# Fitting an antibody to a TrmB domain, side chain by side chain

The starting design is an antibody Fv that meets its target, a bacterial transcription regulator TrmB N-terminal domain-containing protein, mostly through the heavy chain. Every structure and binding outcome here comes from computation, not experiment.

Target sequence: MTDRKIVTQLIKFGFTVPQAKLYLAGLKLGPELMARLSRQSSVRRTTAYYIMKELMRRGFFSMRKVGKRSYYIATNGKELFKMIRRREKLIKKLLPLLNKLK

Starting design: VH: QVQLQQSGAELMKPGASVKISCKATGYTSRSYIMEWVKQRPGHGLEWIGEILPHRGASHYNEKFKGKATFTADKSSNTAYMQLSSLTSEDSAVYYCARQPFYPKSGEYYWGQGTSVTVSS VL: DIKMTQSPSSMYASLGERVTITCKASQDINNKVNWFQQKPGKSPKTLIYRASNLADGVPSRFSGSGSGQDYSLTISSLEYEDMGIYYCLQDHSSDRTFGSGTKLEIK

Computed backbone of the complex, before any changes:
């Protein structure tokens, strides 16, 4: 499956184009510095920092400092699937309460 | 299931060096930090430092700079810690511990420990 | 270095009792605290991460709370298997630091 096809599927999943490109770069590179992620994804560095905040909040990236450098890590597919299953379980618990709000 | 298997106990003489291995099995992700922890009897847990094996980046507690050196072999999923110029104060149980980078599962997995005894 | 002041250093408690162990950081650590249990002769086991998240497979009687500089681990109803030493760890700074430990013994 080509990068273009993968980006298209990520957009259908709910990413913007820059988010999909940055996430795909993260999956390919593994833990990495923002400068390299920006180059690999062709997302300008200022934009990459901005959207990274949102991607981390949504659980698609994490960051760890090792010494003075910050490494960004894309959530791999197995861990992403676990995250989705936990959200499914939460919705199942919440649904009876929501149905009472009519 | 992730398991961390450490090398066996070491009896060492003062001034020698020792290299402890920590092999990860049951998990093949390159997205992890390997951390090293010292536990002397009666002294609790002391953080030595960490390595990001995928990039080789390391960070050491100032107290252990010059004492500990971290390396990793990505092909075998094995991290190493070398302790140099051993003294009796280096006698301890040493743990490796692994922290994944995922935001919702910041769990640590621990090795079984490696006892190092430095005799007079 | 961020100092983690853990209290108490040791305690006795009865089965079914509510137990609370505290850690105070020397600065705000933004909930970047982990709690571990170490049973005699065993390696540490993760109980809580990021102040309040229960690790997989850990009984629901364990909980974590706090913010800023002040954090707590609570066991709602003590069981025999909970005996051991408990440690907090901050991972806010690059130089992680452990609390000194709390030895929990059952009467």
């Amino acid at each position: 499956m080509t990068d273009r096809k993968i980006v298209t599927q990520l957009i259908k999943f709910g990413f913007t184009v820059p988010q999909a490109k940055l996430y795909l770069a993260g999956l390919k590179l593994g833990p990495e510095l923002m400068a390299r992620l920006s180059r690999q994804s062709s997302v300008r560095r200022t934009t990459a920092y901005y959207i990274m905040k949102e991607l981390m909040r949504r659980g698609f990236f994490s960051m760890r400092k090792v010494g003075k450098r910050s490494y960004y890590i894309a959530t791999n597919g197995k861990e992403l699937f676990k995250m989705i299953r936990r959200r499914e379980k939460l919705i199942k618990k919440l649904l009876p309460l929501l149905n009472k709000l009519k | 299931q992730v398991q961390l298997q450490q090398s066996g106990a070491e009896l060492m003489k003062p001034g020698a060096s020792v290299k402890i291995s920590c092999k990860a099995t049951g998990y093949t992700s390159r997205s992890y930090i390997m951390e090293w922890v010292k536990q002397r009897p009666g002294h609790g847990l002391e953080w030595i430092g960490e390595i990001l094996p995928h990039r080789g980046a390391s960070h050491y507690n100032e107290k252990f700079k010059g004492k500990a050196t971290f390396t990793a072999d990505k092909s075998s999923n094995t991290a190493y810690m070398q302790l140099s110029s051993l003294t009796s104060e280096d006698s301890a149980v040493y743990y490796c511990a692994r922290q994944p980078f995922y935001p919702k599962s910041g769990e640590y997995y621990w090795g079984q420990g490696t006892s190092v005894t430095v005799s007079s | 270095d961020i100092k983690m002041t853990q209290s108490p250093s040791s305690m006795y408690a009865s089965l079914g009792e509510r137990v609370t162990i505290t850690c105070k950081a020397s600065q705000d650590i933004n909930n970047k605290v982990n709690w571990f249990q170490q049973k005699p002769g065993k390696s540490p086991k993760t109980l809580i991460y990021r102040a309040s998240n229960l690790a997989d497979g850990v009984p629901s009687r364990f909980s974590g709370s706090g913010s800023g500089q002040d954090y707590s681990l609570t066991i709602s109803s003590l069981e025999y298997e909970d005996m051991g030493i408990y440690y907090c760890l901050q991972d806010h700074s690059s130089d992680r630091t452990f609390g000194s430990g709390t030895k929990l013994e059952i009467k």

Numbering runs sequentially along each chain, and antibody residues are labelled heavy or light. Heavy Arg30, His54 and Arg55 hydrogen bond to the target backbone between Leu27 and Pro31, where a helix gives way to a loop. Heavy Glu35 and Glu50 form salt bridges with target Arg64, on a strand, while light Arg96 sits nearby with the same charge as that arginine. Heavy Leu52 and Phe101 pack around target Pro31, Tyr71 and Ile73.

Each trial is compared with the parent, the best design so far.

## 1. Heavy Glu35 to Met

Carrying heavy Glu35 to Met, the binder is about unchanged in predicted binding. The salt bridge to target Arg64 disappears, and methionine finds no lasting partner. Heavy Glu50 may supply enough negative charge alone. The parent stays.

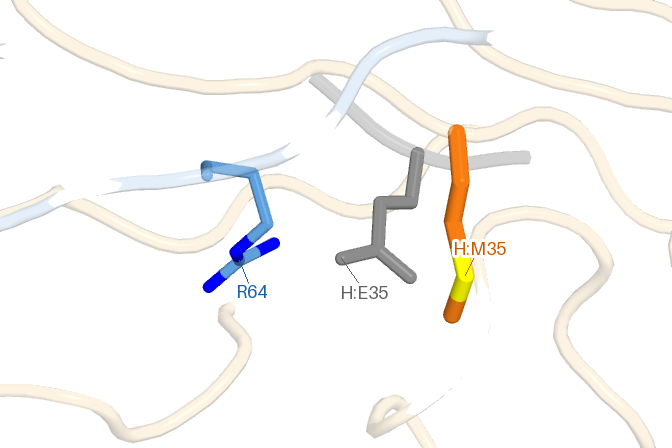
Heavy Glu35 to Met beside target Arg64, with the old side chain gray, the new one orange and the target blue. Each close-up shows one of several predicted models, with close polar atoms joined by dashes; the discussion ignores those that don't recur across predictions.

## 2. Heavy Ser31 to His, Leu52 to Ile and His54 to Arg

The predicted effect of heavy Ser31 to His, Leu52 to Ile and His54 to Arg is weaker binding. Heavy His31 gains backbone hydrogen bonds to target Leu27 and Gly30, and heavy Ile52 reaches target Val66. However, heavy Arg54 lacks the histidine's packing on target Gly30 and Pro31, and heavy Arg30 and Arg55 both lose backbone bonds. The new contacts may come at the expense of established ones. None of the replacements is kept.

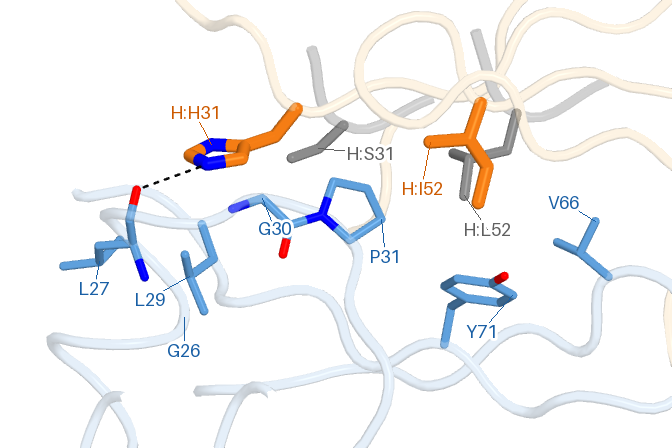
Heavy Ser31 to His and Leu52 to Ile near target Leu27, Gly30, Pro31, Val66 and Tyr71.

## 3. Heavy Ile33 to Pro, Leu52 to Phe and Phe101 to Val

Consider heavy Ile33 to Pro, Leu52 to Phe and Phe101 to Val. Predicted affinity falls sharply, and no reliable complex emerges. The original residues together cover target Pro31, Arg64, Tyr71 and Ile73, so reshaping them all plausibly spoils the central fit, though no single cause can be identified. The parent stands.

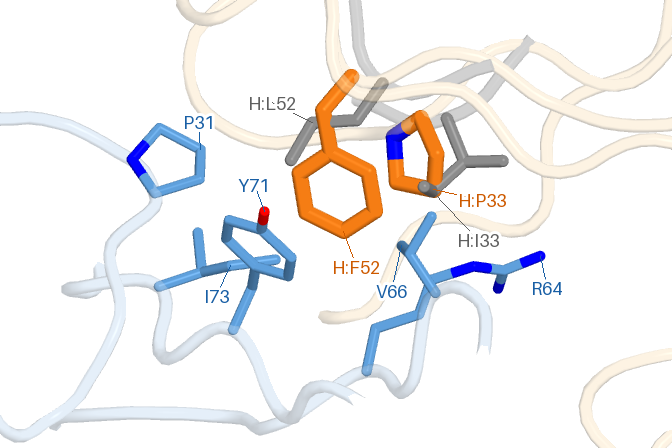
Heavy Leu52 to Phe and Ile33 to Pro with target Pro31, Arg64, Val66, Tyr71 and Ile73.

## 4. Heavy Arg55 to Leu

With heavy Arg55 changed to Leu, recognition is expected to deteriorate severely, and the binder's placement becomes uncertain. In CDR-H2, the arginine bonds to the backbone of target Leu29 and Pro31, pairs with Glu32 and lies against Tyr71. Leucine offers neither charge nor side-chain hydrogen bonds, which probably explains the loss. Arginine stays.

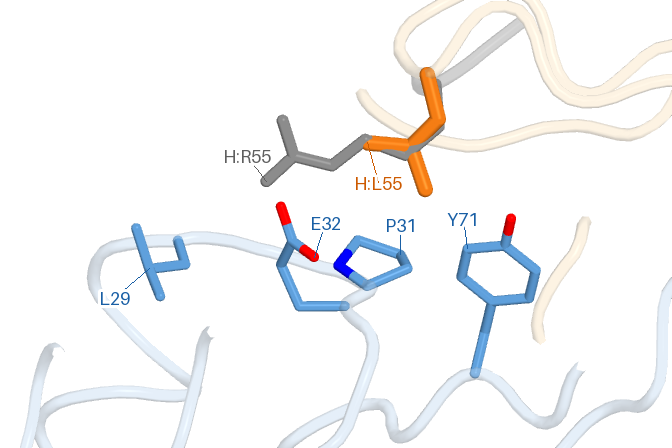
Heavy Arg55 to Leu among target Leu29, Pro31, Glu32 and Tyr71.

## 5. Heavy Phe101 to Leu

The sequence containing heavy Phe101 to Leu is predicted to bind about as tightly as the parent. Leucine gives up target Pro31 but keeps the packing on Arg64 and Ile73 and the backbone hydrogen bond to Ser62. An aromatic ring seems unnecessary at this CDR-H3 position, but the replacement is not adopted.

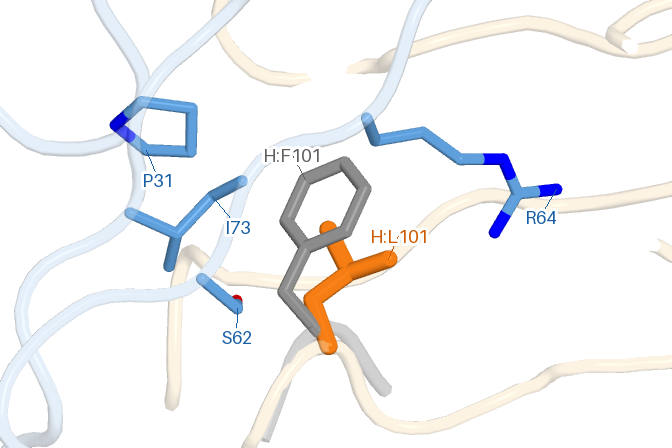
Heavy Phe101 to Leu with target Pro31, Ser62, Arg64 and Ile73.

## 6. Heavy Lys104 to His

For heavy Lys104 to His, the computed verdict is neutral. Lysine only grazes target Arg86, and histidine makes no consistent contact, so little seems to be at stake. The parent is retained.

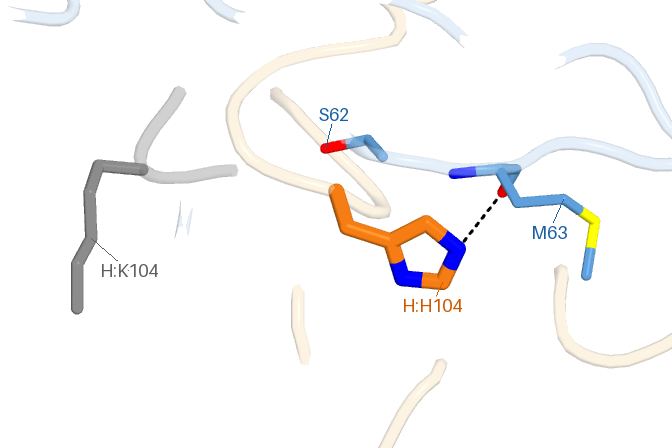
Heavy Lys104 to His near target Ser62 and Met63, with the old binder overlaid on the new pose.

## 7. Heavy Tyr102 to Ala

Carrying heavy Tyr102 to Ala, the binder roughly matches the parent in predicted binding. Tyrosine packs against target Thr75 and Glu79 and hydrogen bonds to Asn76, whereas alanine merely brushes Ser62. The tyrosine's contacts apparently add little net benefit here. The parent stays.

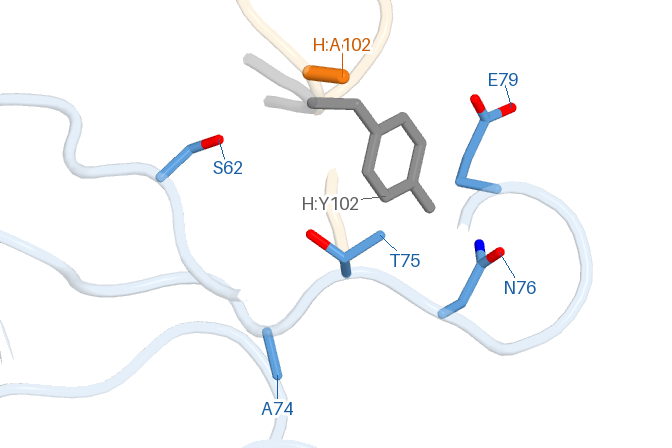
Heavy Tyr102 to Ala with target Ser62, Thr75, Asn76 and Glu79.

## 8. Heavy Ser31 to Asn, heavy Ser58 to Thr and light Arg96 to Tyr

The predicted effect of heavy Ser31 to Asn, heavy Ser58 to Thr and light Arg96 to Tyr is stronger binding. Heavy Asn31 packs against target Pro31 and Ile73, which serine hardly reached, while heavy Thr58 remains peripheral. Light Tyr96 turns a like-charge encounter with target Arg64 into a hydrogen bond. That arginine also gains bonds to the backbone of heavy Pro100 and Phe101, while losing heavy Gln99.

Relieving repulsion is an appealing explanation, but the replacements share the credit. Together they form the new parent.

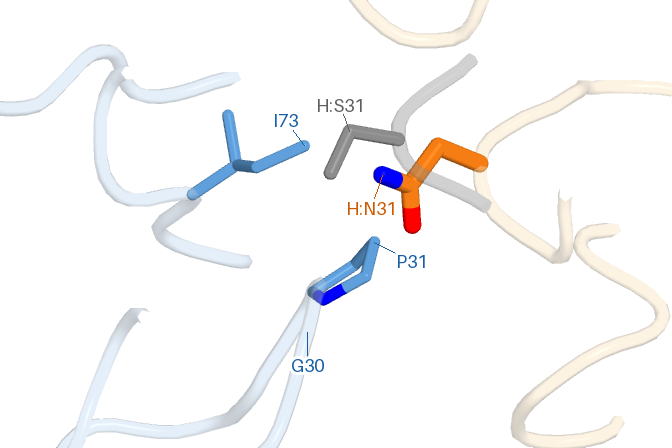
Heavy Ser31 to Asn beside target Gly30, Pro31 and Ile73.

## 9. Heavy Tyr102 to Pro

Consider heavy Tyr102 to Pro. Predicted affinity is lowered. In this parent the tyrosine rests on target Ser62; proline meets Glu79 instead, and heavy Asn31 and Phe101 both lose their packing on target Pro31. Since alanine was tolerated earlier, proline's constrained backbone is a likelier problem than its small size. Tyrosine stays.

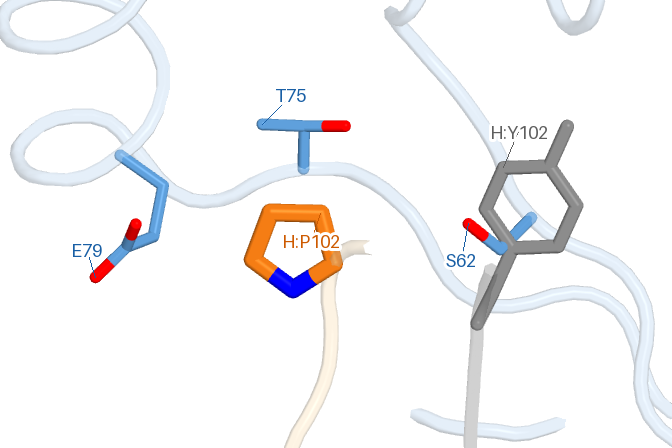
Heavy Tyr102 to Pro near target Ser62, Thr75 and Glu79, with the old binder overlaid on the new pose.

## 10. Heavy Phe101 to Tyr

Should heavy Phe101 become Tyr, recognition is expected to deteriorate sharply, leaving no trustworthy pose. The phenylalanine sits among target Pro31, Arg64, Tyr71 and Ile73. An added hydroxyl may not fit there, or may be buried without a hydrogen-bonding partner. The replacement is dropped.

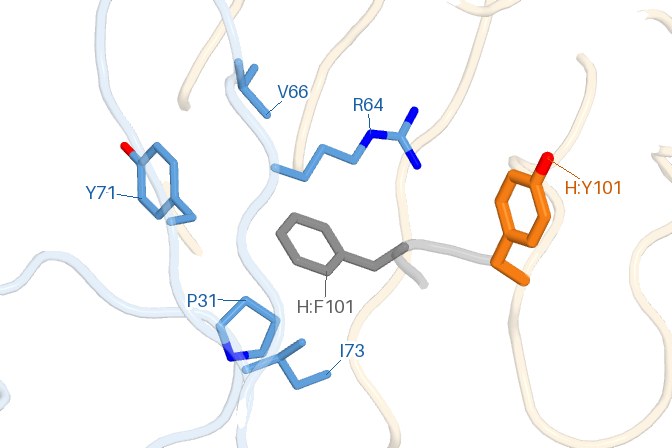
Heavy Phe101 to Tyr, overlaid on the parent's pose, with target Pro31, Arg64, Tyr71 and Ile73.

## 11. Heavy Phe101 to Leu

The sequence containing heavy Phe101 to Leu is predicted to bind more tightly than the parent. Leucine keeps target Arg64 and Ile73, releases Pro31 and Tyr71, and switches its backbone bond from Arg64 to Ser62. Heavy Gln99 regains its bond to target Arg64, as does heavy Tyr102 to target Asn76.

The smaller side chain may let CDR-H3 settle better. This same replacement was neutral in trial 5, so its value appears to depend on the surrounding sequence. It joins the parent.

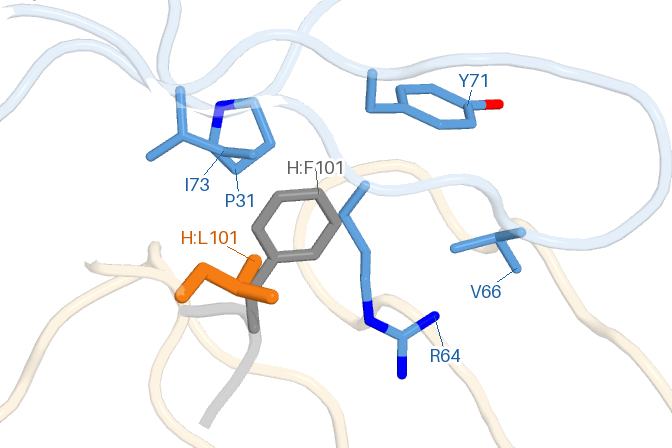
Heavy Phe101 to Leu among target Pro31, Arg64, Tyr71 and Ile73.

## 12. Heavy Arg30 to Leu, His54 to Thr and Lys104 to Trp

For heavy Arg30 to Leu, His54 to Thr and Lys104 to Trp, the computed verdict is a loss. Where lysine touched only target Arg86, tryptophan spreads across Gly59, Thr75, Glu79, Lys82, Met83 and Arg86, hydrogen bonding to Glu79. But heavy Leu30 and Thr54 forfeit the backbone bonds to target Leu27, Lys28 and Leu29. The broad new patch seemingly cannot compensate, although tryptophan's own effect is unknown. The parent stands.

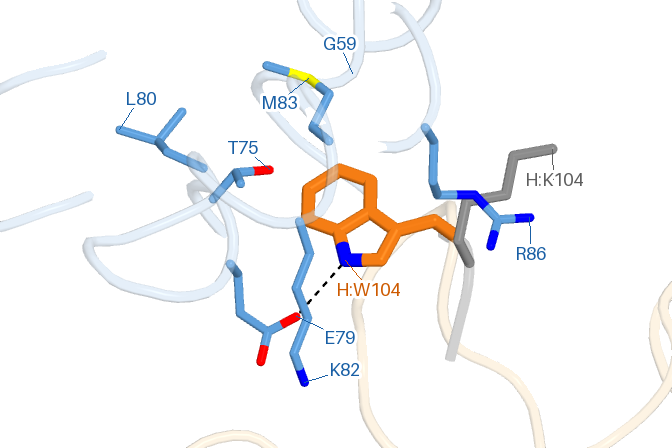
Heavy Lys104 to Trp with target Gly59, Thr75, Glu79, Lys82, Met83 and Arg86.

## 13. Heavy Leu101 to Phe, heavy Tyr102 to Phe and light Tyr96 to Ser

Carrying heavy Leu101 to Phe, heavy Tyr102 to Phe and light Tyr96 to Ser, the binder is impaired in predicted binding. Heavy Phe101 touches more of the target, but heavy Phe102 lacks the bond to target Asn76. Target Arg64 loses its bonds to light residue 96 and heavy Gln99, and heavy Lys104 brings positive charge close to it. Poorer surroundings for that arginine may contribute. None is carried forward.

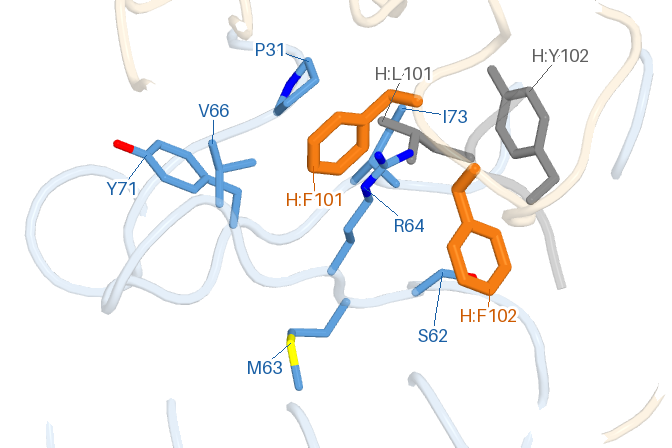
Heavy Leu101 to Phe and Tyr102 to Phe near target Pro31, Ser62, Arg64, Tyr71 and Ile73.

## 14. Heavy Leu52 to Ile

The predicted effect of heavy Leu52 to Ile is a large drop in binding. Isoleucine retains target Pro31 and Tyr71 and adds Val66, yet target Arg64 loses its salt bridges with heavy Glu35 and Glu50 and its bond to heavy Gln99. Branching closer to the backbone may shift how the proteins meet, consistent with the predicted loss in trial 2, which also included this replacement. Leucine stays.

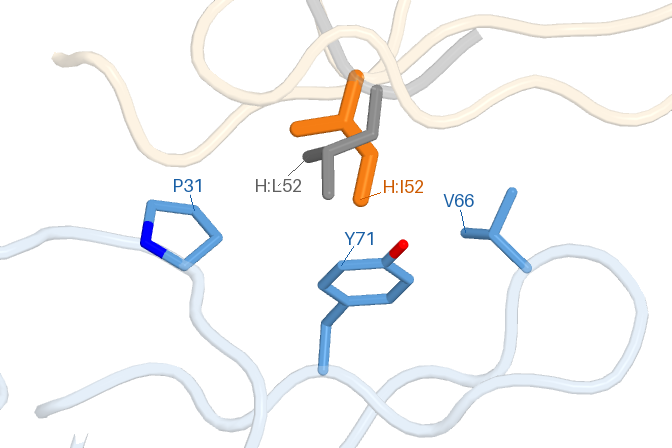
Heavy Leu52 to Ile with target Pro31, Val66 and Tyr71.

## 15. Heavy Arg30 to Met

Consider heavy Arg30 to Met. Predicted affinity is lowered. In CDR-H1, arginine bonds to the backbone of target Leu27 and Lys28 and packs on Gly30; methionine holds none of these. Carbonyls at a helix end suit a positively charged hydrogen-bond donor, which probably explains why neither methionine nor the earlier leucine engages here. The parent is retained.

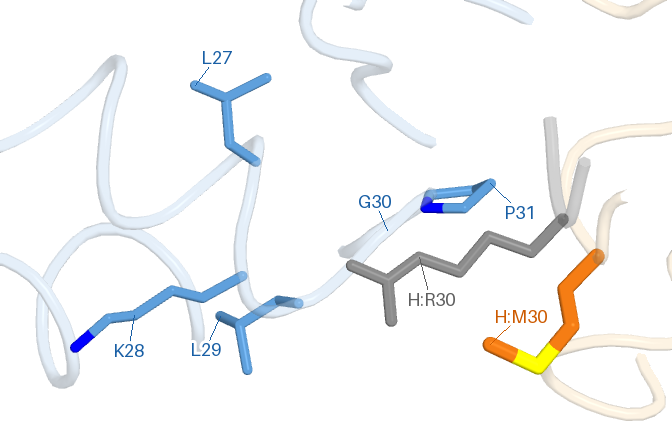
Heavy Arg30 to Met beside target residues Leu27 through Pro31.

## 16. Heavy Tyr102 to Leu

Should heavy Tyr102 become Leu, recognition is expected to improve. Leucine gives up the hydrogen bond to target Asn76 and the contact with Glu79, but keeps packing on Thr75 and Asn76 and reaches Ile73. That nonpolar fit may offer something alanine, proline and the aromatic rings do not. The replacement is kept.

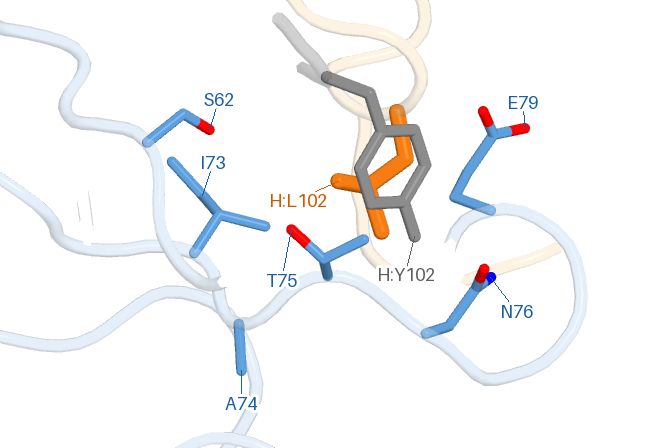
Heavy Tyr102 to Leu with target Ile73, Thr75, Asn76 and Glu79.

## What this target wants

The best design combines heavy Ser31 to Asn, Ser58 to Thr, Phe101 to Leu and Tyr102 to Leu with light Arg96 to Tyr. It has a confidently modelled interface and far better predicted binding than the start.

Final design: VH: QVQLQQSGAELMKPGASVKISCKATGYTSRNYIMEWVKQRPGHGLEWIGEILPHRGATHYNEKFKGKATFTADKSSNTAYMQLSSLTSEDSAVYYCARQPLLPKSGEYYWGQGTSVTVSS VL: DIKMTQSPSSMYASLGERVTITCKASQDINNKVNWFQQKPGKSPKTLIYRASNLADGVPSRFSGSGSGQDYSLTISSLEYEDMGIYYCLQDHSSDYTFGSGTKLEIK

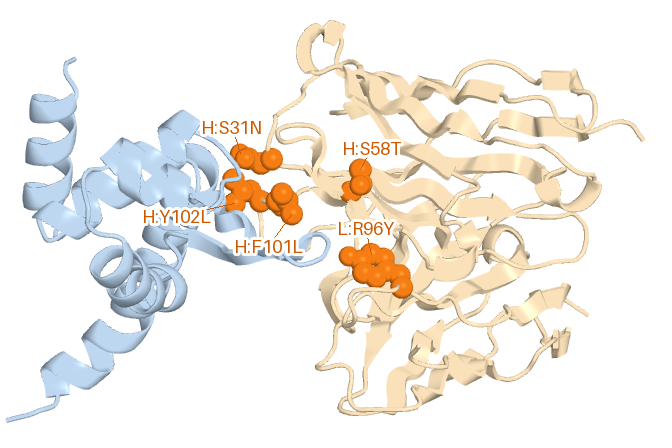
The final complex, with the target pale blue, the binder pale orange and the changed side chains as orange spheres.

Along target Leu27 to Glu32, the predictions favor side chains that donate hydrogen bonds to the backbone. Heavy Arg55 and Arg30 have the clearest support, with heavy His54 alongside them.

Around target Arg64, they favor acidic and neutral polar partners: heavy Glu50, Gln99 and the apparently more dispensable Glu35, plus light Tyr96. That tyrosine, like heavy Asn31 and Thr58, is supported only as part of a combination.

Across target Pro31, Tyr71 and Ile73, they favor precise nonpolar shapes, with leucine at heavy 52, 101 and 102. They argue against heavy Ile52, Tyr101 and Pro102, against nonpolar replacements for the anchoring arginines, and against extra contacts won at the cost of the backbone bonds or the network around target Arg64.